# Shaping a nanobody against a Burkholderia DUF3717 protein

The starting design is a 125-residue nanobody that sits against a largely helical face of its target, a DUF3717 domain-containing protein from Burkholderia. All structures and outcomes here are model predictions, and experiments might show otherwise.

Target: MEASVVSIEQVEAAINAWRARRPSTDGDAKLCREARLLAEPYAWMIMNRQAQIALAALTDEQRTALDGRSV

Starting nanobody: EVQLVESGGGLVQPGGSLRLSCAASGVTVDGAVMGWFRQAPGKGREFVATHLSSRYTYRTNYADSVKGRFTISRDNAGNSVYLQMNSLRAEDTAVYYCLFAVASTSPSRILDGYWGQGTQVTVSS

A model of the two together, with the target as the first chain:
Amino acid sequence: MEASVVSIEQVEAAINAWRARRPSTDGDAKLCREARLLAEPYAWMIMNRQAQIALAALTDEQRTALDGRSV
Amino acid sequence: EVQLVESGGGLVQPGGSLRLSCAASGVTVDGAVMGWFRQAPGKGREFVATHLSSRYTYRTNYADSVKGRFTISRDNAGNSVYLQMNSLRAEDTAVYYCLFAVASTSPSRILDGYWGQGTQVTVSS
């Protein structure tokens, strides 16, 4: 099977796409749910200096958010 | 206000064990990535272990130098993360820091990261 991995740049881009699509409200700086779900693998990749993460390591909700679909 | 407080450090002989604790307040450990780093005298801060949130899946990673000897874990009820250190060696002597990373509350950042003040571990005869 061809490797099913995503890069840290792809995860970051997906987070930023959600930030643009559902920006924070005035006085509430929280990321939307989809961006928050992706922040978890993003933080892990940063802490572990990993440029890629397997799609199988993500939850179904995280993969949905990565694809740009609402959770 | 987010605070991380490490404890459990001390002086121990080679081959001994210590358990470090990192108690978080102002934020839950649920949904967070937690890690342990260390800094030996005259050296840079070095990765030790990470624990991904237990909400969905457990995922841990260890530096090669500590694999099989150190175990990271978390306690949801106590809002804490732990590092069990066994078979300690002189080269494990360092200040140990916990790191806590969560989705940011700022529109200009993706993540917020917090460090504790550190706890000294000394392994000496």

Residues are numbered sequentially along each chain, without an antibody numbering scheme. The binder's Val33 in CDR1 rests on target Glu40, Ala43, Trp44 and Met47. From CDR2, Leu52 and Arg59 also meet that tryptophan. In CDR3, Leu99 covers target Met47, Ile110 and Leu111 lie against target Tyr42, and the Pro107 backbone hydrogen-bonds to target Arg19.

Each round mutates the running best and is compared with it.

## Round 1: Y58D and A103P

Q: What's the likely effect of Y58D with A103P?

A: Likely no real change, so the start remains the running best. Binder position 58 in CDR2 has no steady contact as tyrosine or aspartate. In CDR3, Ala103 rests on target Leu31, whereas proline only grazes Leu31 and Ala39.

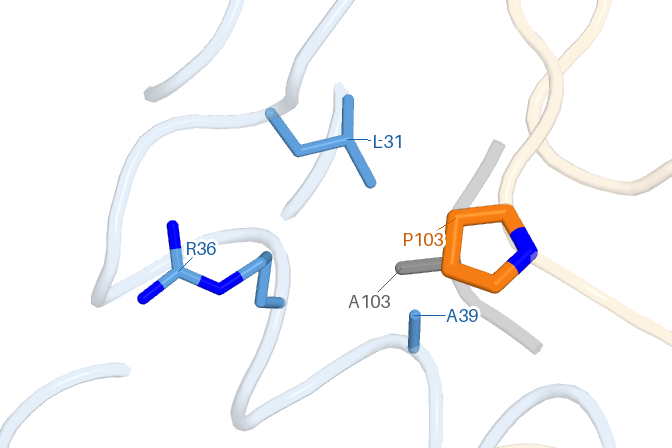
A103P near target Leu31, Arg36 and Ala39, with the old side chain gray, the new one orange and the target blue. Only one of the repeated predictions is pictured each time, with dashes for its possible hydrogen bonds; the text goes by what most predictions agree on, which may be fewer bonds.

## Round 2: A103P

Q: What does A103P alone do to target engagement?

A: Engagement is probably stronger, and the mutation is kept. Pro103 trades target Leu31 for Ala39, and binder Ser54 gains a hydrogen bond to target Glu40. Proline may help by stiffening CDR3 while offering a small nonpolar surface. Y58D apparently offsets that benefit in round 1.

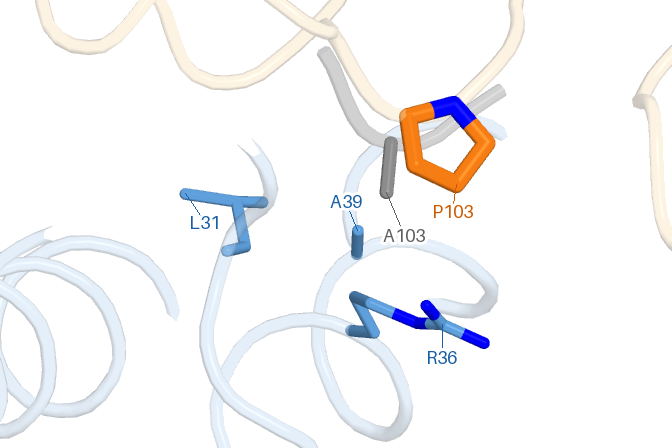
A103P beside target Leu31, Arg36 and Ala39.

## Round 3: T57S

Q: After T57S, does binding go down?

A: Yes, it is predicted to fall sharply, and the running best stays. Binder Thr57 in CDR2 only brushes target Glu40, yet the serine variant cannot be placed confidently on the target. So faint a contact does not explain the loss.

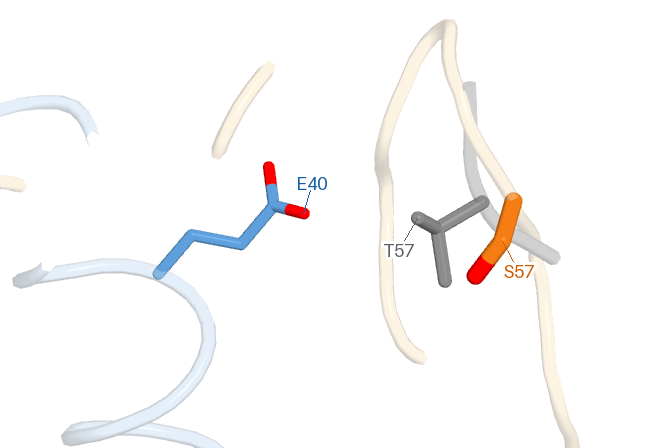
T57S near target Glu40, with the variant laid onto the earlier design's pose.

## Round 4: G31F, T57S, S104A and G113Y

Q: Which way do G31F, T57S, S104A and G113Y shift affinity?

A: Upward; affinity likely rises, and all four are carried forward. In CDR1, Gly31 only skims target Glu40, while phenylalanine lies against target Arg36 and Leu37, where a ring can cover nonpolar carbons. Binder Ser53 replaces Ser54 in bonding to Glu40. Ser57 has no steady contact, and CDR3's Ala104 and Tyr113 touch the target only lightly. No mutation earns sole credit, but the cost of T57S evidently depends on context.

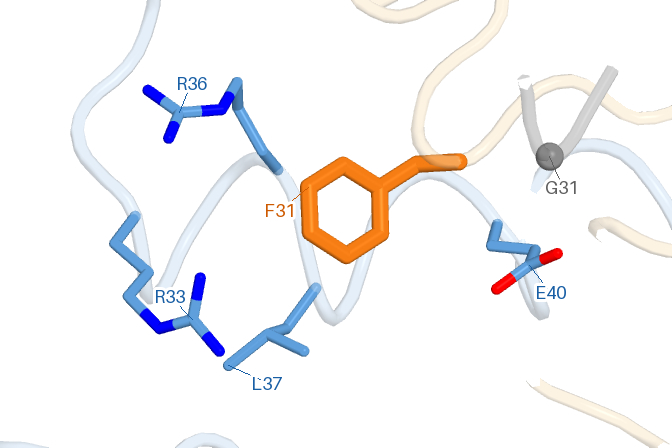
G31F among target Arg33, Arg36, Leu37 and Glu40.

## Round 5: Y56L and I110V

Q: Are Y56L and I110V bad news for binding?

A: Yes, a large loss is predicted, and both are dropped. Leucine cannot replace binder Tyr56's hydrogen bond to target Gln62, and it also loses target Thr59. The shorter Val110 keeps target Ile15 and Tyr42 but no longer reaches Arg19. Either change could be responsible.

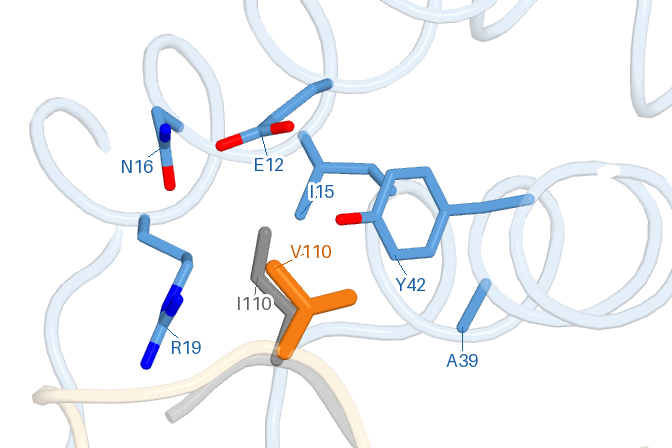
I110V near target Ile15, Arg19 and Tyr42.

## Round 6: V33L

Q: How does V33L affect complex formation?

A: It is predicted to be strongly disfavoured, so valine stays. Leucine keeps target Ala43, Trp44 and Met47 but loses Glu40. The binder's Phe31 also slips off target Leu37, and its Ser53 loses a backbone hydrogen bond to Glu40. The longer side chain probably crowds this central site and displaces its neighbours.

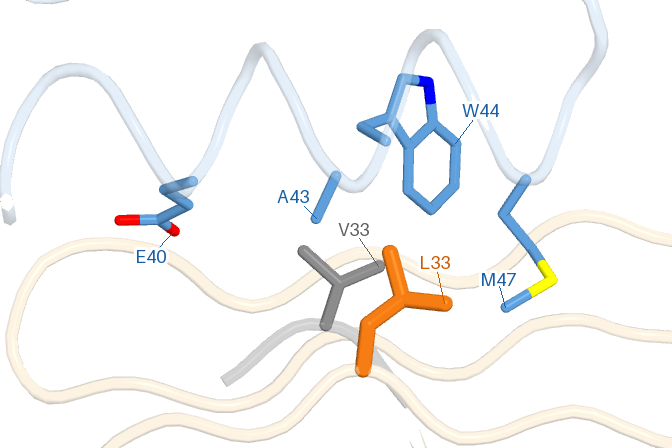
V33L against target Glu40, Ala43, Trp44 and Met47.

## Round 7: F31Y, S53G, L99V and I110V

Q: What's the likely effect of F31Y, S53G, L99V and I110V?

A: Likely a large loss in binding, and none is kept. No reliable placement emerges, so the new contacts are unknown. The mutations add a hydroxyl to the binder ring that meets target Arg36 and Leu37, remove one that bonds to Glu40, and shorten side chains that reach Met47 and Arg19.

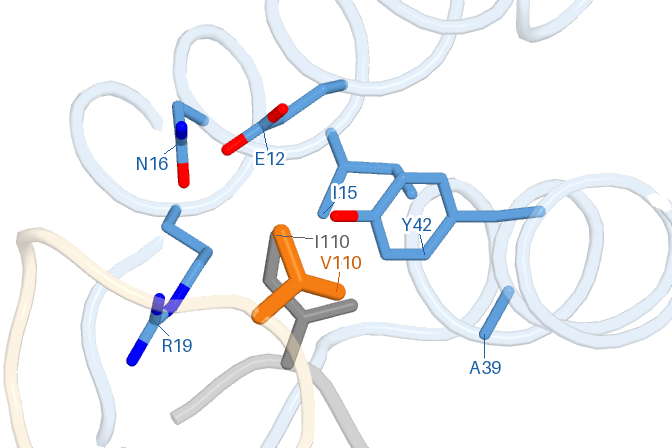
I110V beside target Ile15, Arg19 and Tyr42.

## Round 8: L99Y

Q: What follows from L99Y for target engagement?

A: Probably much weaker engagement, so leucine stays. Tyrosine still meets target Met47, and binder Tyr113 joins it, but binder Val33 and Thr50 lose that methionine. The bulky ring seems to disrupt a snug arrangement around it.

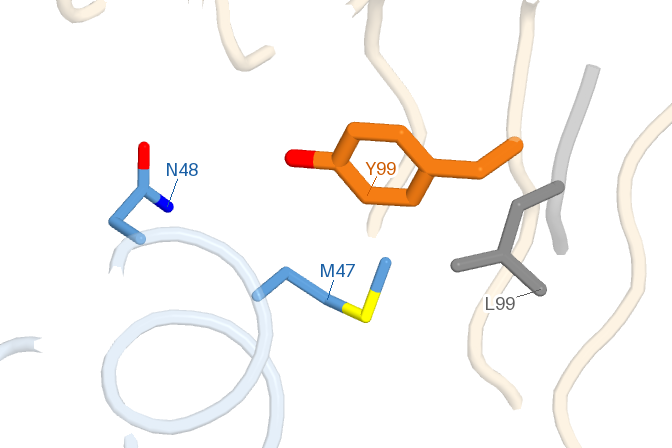
L99Y beside target Met47 and Asn48.

## Round 9: L52I, Y56I, S108R and L111N

Q: Does binding fall after L52I, Y56I, S108R and L111N?

A: Yes, steeply in the prediction, and all are discarded. The variant has no dependable position, so explanations are tentative. The binder's Leu52 is reshaped beside target Trp44, and Ile56 cannot bond to target Gln62. Arg108 puts positive charge near target Arg19, and polar Asn111 replaces a leucine covering target Ala39, Tyr42 and Ala43.

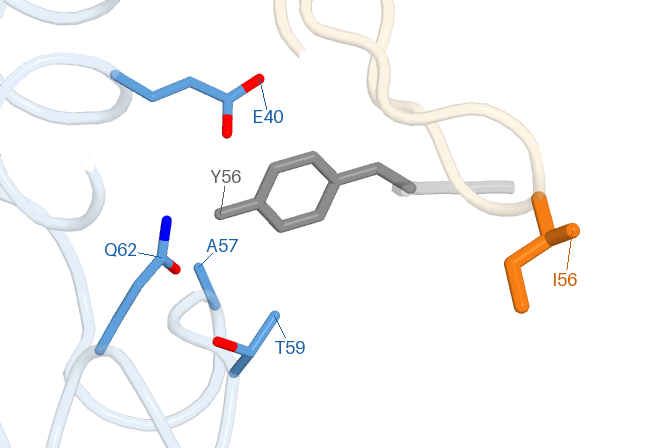
Y56I near target Glu40, Thr59 and Gln62, with the variant laid onto the earlier design's pose.

## Round 10: F31G, P103A, A104S and Y113K

Q: In which direction do F31G, P103A, A104S and Y113K move affinity?

A: Downward; affinity likely drops a long way, and the running best stands. Binder Gly31 gives up target Arg36 and Leu37, while Ala103 leaves target Arg36 and Ala39 for Leu31. Ser104 and Lys113 remain marginal contacts. Uncovering that stretch of target helix is a plausible cause.

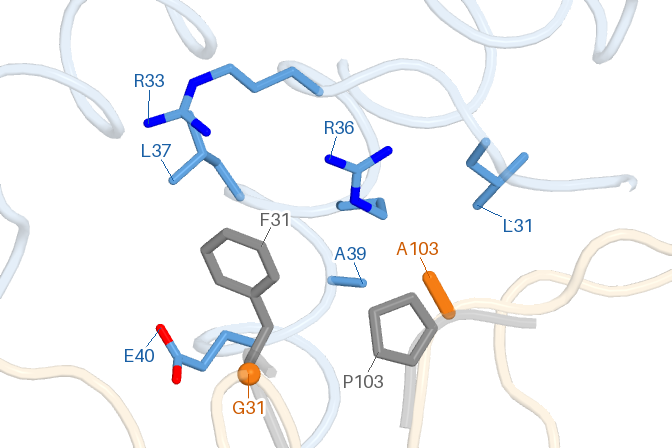
P103A and F31G around target Leu31, Arg36, Leu37 and Ala39.

## Round 11: Y56T and A101V

Q: Are Y56T and A101V bad news for the binder?

A: No, they are predicted to improve binding, and both are kept. Thr56 gives up tyrosine's contacts with target Thr59 and Gln62 and hydrogen-bonds to Glu40. Binder Ser54 and Ser57 also bond to that glutamate, while Ser53 lets go. In CDR3, Val101 settles against target Ala43 and Met47, which alanine only grazes. Hydroxyls suit a carboxylate and valine suits a nonpolar patch, so either mutation may contribute.

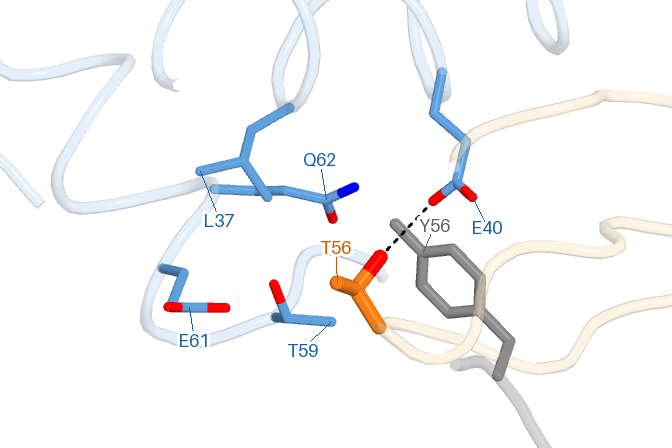
Y56T near target Glu40, Thr59 and Gln62, with the old binder laid onto the new pose.

## Round 12: A32V, R59F, L99I and T105P

Q: What do A32V, R59F, L99I and T105P mean for complex formation?

A: It is predicted to be heavily disfavoured, and none is kept. Binder Val32 newly meets target Glu40, and Phe59 adds target Ile53 and Ala57 to its Trp44 contact. Ile99 retains target Met47, and Pro105 stays peripheral. However, binder Phe31 loses target Arg36 and Leu37, which the new contacts may not make up for.

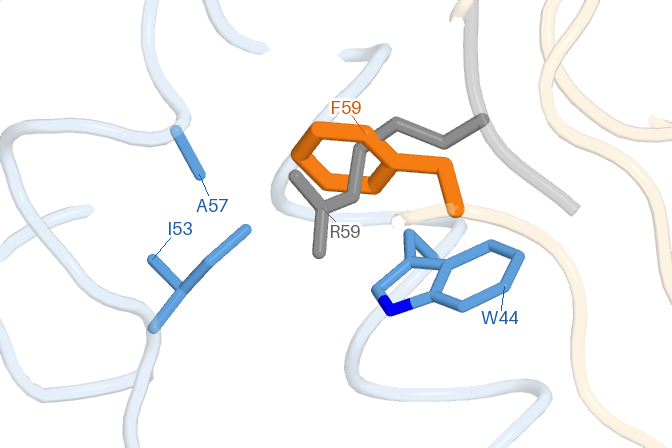
R59F against target Trp44, Ile53 and Ala57.

## Round 13: L99H and R109G

Q: What's the likely effect of L99H with R109G?

A: Likely a loss in binding, so both are dropped. Binder His99 still meets target Met47, though a polar ring may suit methionine less well than leucine does. Position 109 only skims target Arg19 and Leu31 either way. Binder Thr56 also loses its bond to target Glu40.

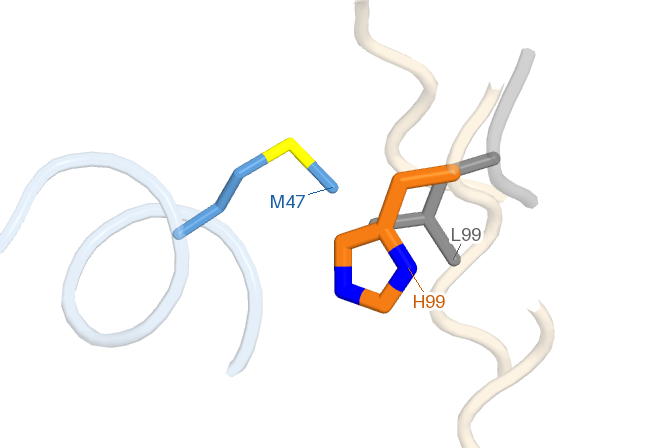
L99H beside target Met47.

## Round 14: F31Y, S57T, S106E and Y113F

Q: How does engagement respond to F31Y, S57T, S106E and Y113F?

A: It probably weakens, leaving the running best unchanged. Binder Tyr31 keeps target Arg36 and Leu37, Phe113 sits more firmly on target Ile46, and Glu106 remains peripheral. Binder positions 56 and 57 both lose their hydrogen bonds to target Glu40, which may account for the decline.

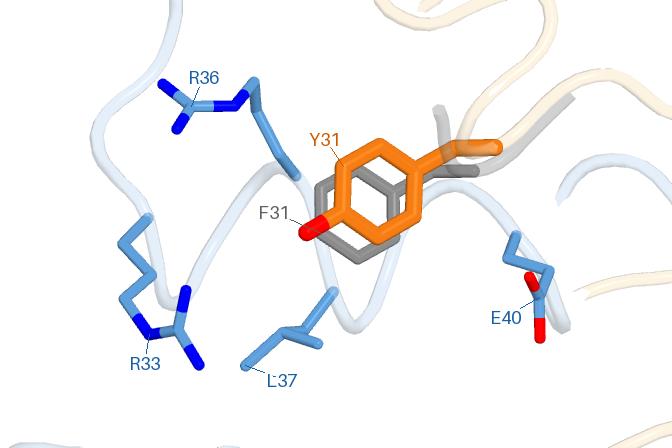
F31Y among target Arg33, Arg36, Leu37 and Glu40.

## Round 15: F31D

Q: After F31D, does binding go down?

A: Yes, it is expected to, and phenylalanine stays. Aspartate might pair with target Arg36, but it hardly reaches it and loses Leu37 entirely. Binder Thr56's bond to target Glu40 goes too. This isolated change suggests that the site prefers a broad nonpolar surface to a short negative side chain.

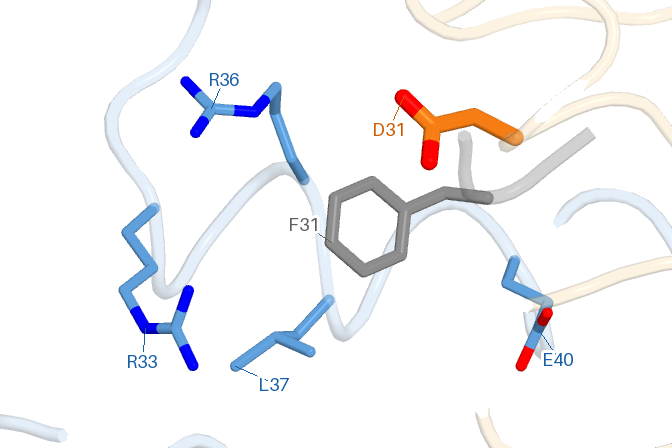
F31D near target Arg33, Arg36, Leu37 and Glu40.

## Round 16: F31G, Y58T, R109S and Y113F

Q: Which way do F31G, Y58T, R109S and Y113F shift affinity?

A: Downward; a large drop is likely, and all are discarded. Binder positions 58, 109 and 113 make little or no contact before or after. Gly31 abandons target Arg36 and Leu37, and binder Ser54 and Thr56 lose hydrogen bonds to target Glu40. The missing ring is again a suspect.

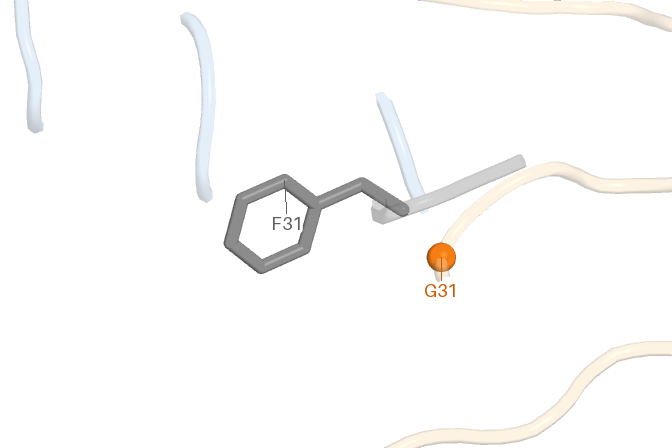
F31G, with the old binder laid onto the new pose and no target residue close enough to draw.

## Round 17: F31G, A32K, V33P and R109S

Q: Are F31G, A32K, V33P and R109S bad news for binding?

A: Yes, very bad news in the model, and none is kept. Binder Gly31 and Lys32 have no steady contact, and Ser109 stays marginal. Pro33 retains only target Met47, losing Glu40, Ala43 and Trp44. CDR1 thus surrenders most of its hold.

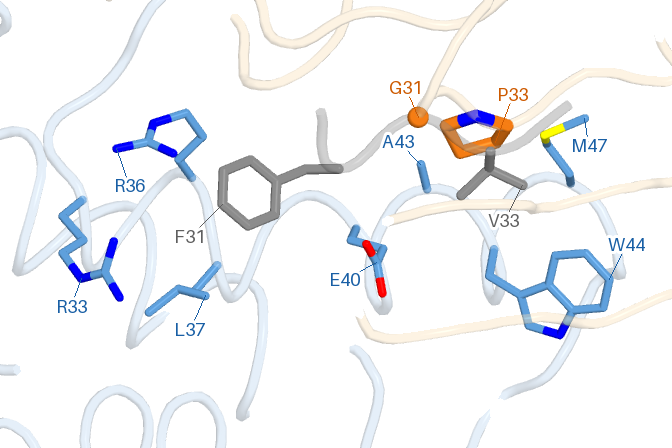
V33P and F31G facing target Arg36, Leu37, Glu40, Ala43, Trp44 and Met47.

## Round 18: L52I and S106N

Q: How do L52I and S106N affect complex formation?

A: It is predicted to be disfavoured, so both are dropped. Binder Ile52 keeps leucine's contacts with target Glu40 and Trp44, and Asn106 grazes target Ala29 as serine does. Those contacts explain little, though binder Thr56 again loses its bond to Glu40.

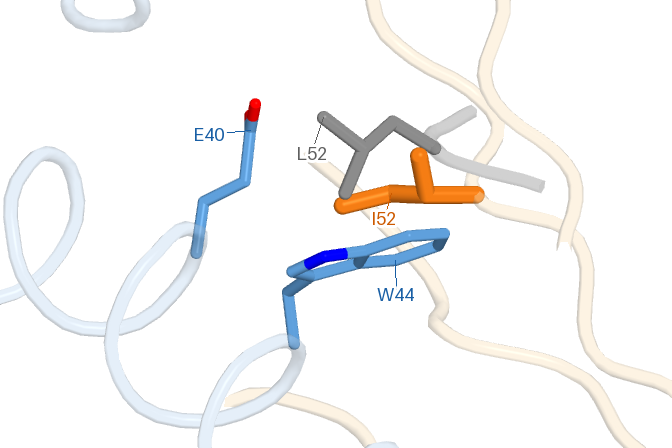
L52I against target Glu40 and Trp44.

## Round 19: F31D, P103D, S106M and I110W

Q: What's the likely effect of F31D, P103D, S106M and I110W?

A: Likely a large loss in binding, and none is kept. The model finds no convincing arrangement. Aspartates replace both binder rings lying against target Arg36, and tryptophan may be too bulky between target Ile15, Arg19 and Tyr42. Met106 alters a peripheral position, and the individual effects cannot be separated.

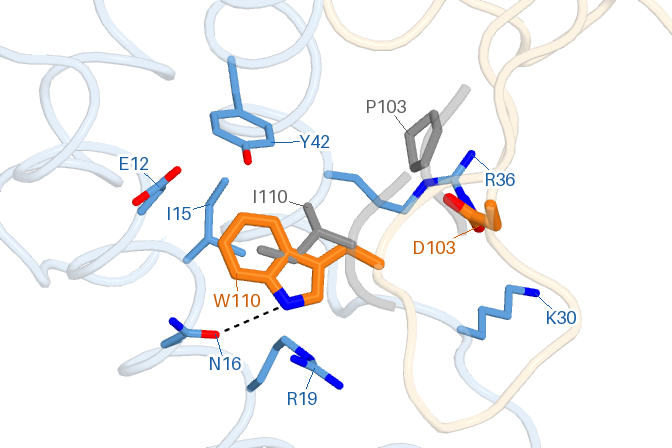
I110W and P103D near target Ile15, Arg19, Arg36 and Tyr42.

## The resulting design

The overall best comes from round 11 and carries G31F, Y56T, T57S, A101V, A103P, S104A and G113Y. It is predicted to bind far better than the start, with a confidently modelled interface.

Final nanobody: EVQLVESGGGLVQPGGSLRLSCAASGVTVDFAVMGWFRQAPGKGREFVATHLSSRTSYRTNYADSVKGRFTISRDNAGNSVYLQMNSLRAEDTAVYYCLFVVPATSPSRILDYYWGQGTQVTVSS

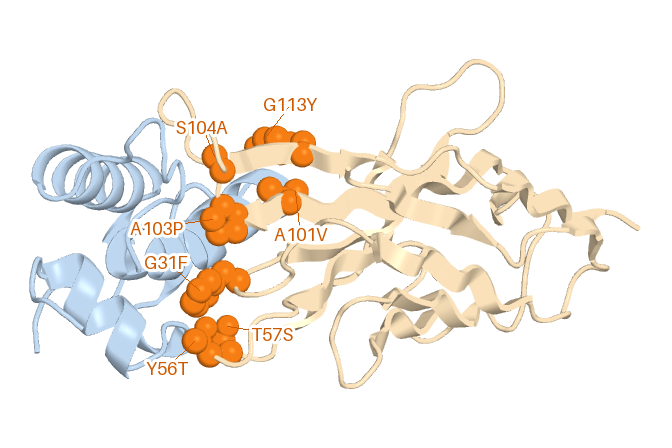
The final complex, with the target pale blue, the binder pale orange and side chains that differ from the start as orange spheres.

## What this target wants

The predictions favour compact nonpolar side chains over target Ala43, Trp44 and Met47, supplied by binder Val33, Leu52, Leu99 and Val101. Extra bulk at 33 or 99 is costly even as a single mutation. Target Arg36, Leu37 and Ala39 are best served by binder Phe31 and Pro103, and designs with glycine or aspartate at 31 fare worse.

At target Glu40, the model favours small hydroxyl side chains, here binder Ser54, Thr56 and Ser57, although the value of Ser57 depends on its surroundings. Binder Ile110 and Leu111 cover the patch around target Tyr42, and every variant changing either scores a predicted loss, always alongside other mutations. The final model also retains hydrogen bonds from the binder's Pro107 backbone to target Arg19 and from framework Asn61 to target Asn48.

Overall, the predictions favour a close fit along the central helix, and they disfavour crowding Met47, uncovering Arg36 and Leu37, or disturbing the hydrogen bonds to Glu40 without replacing them.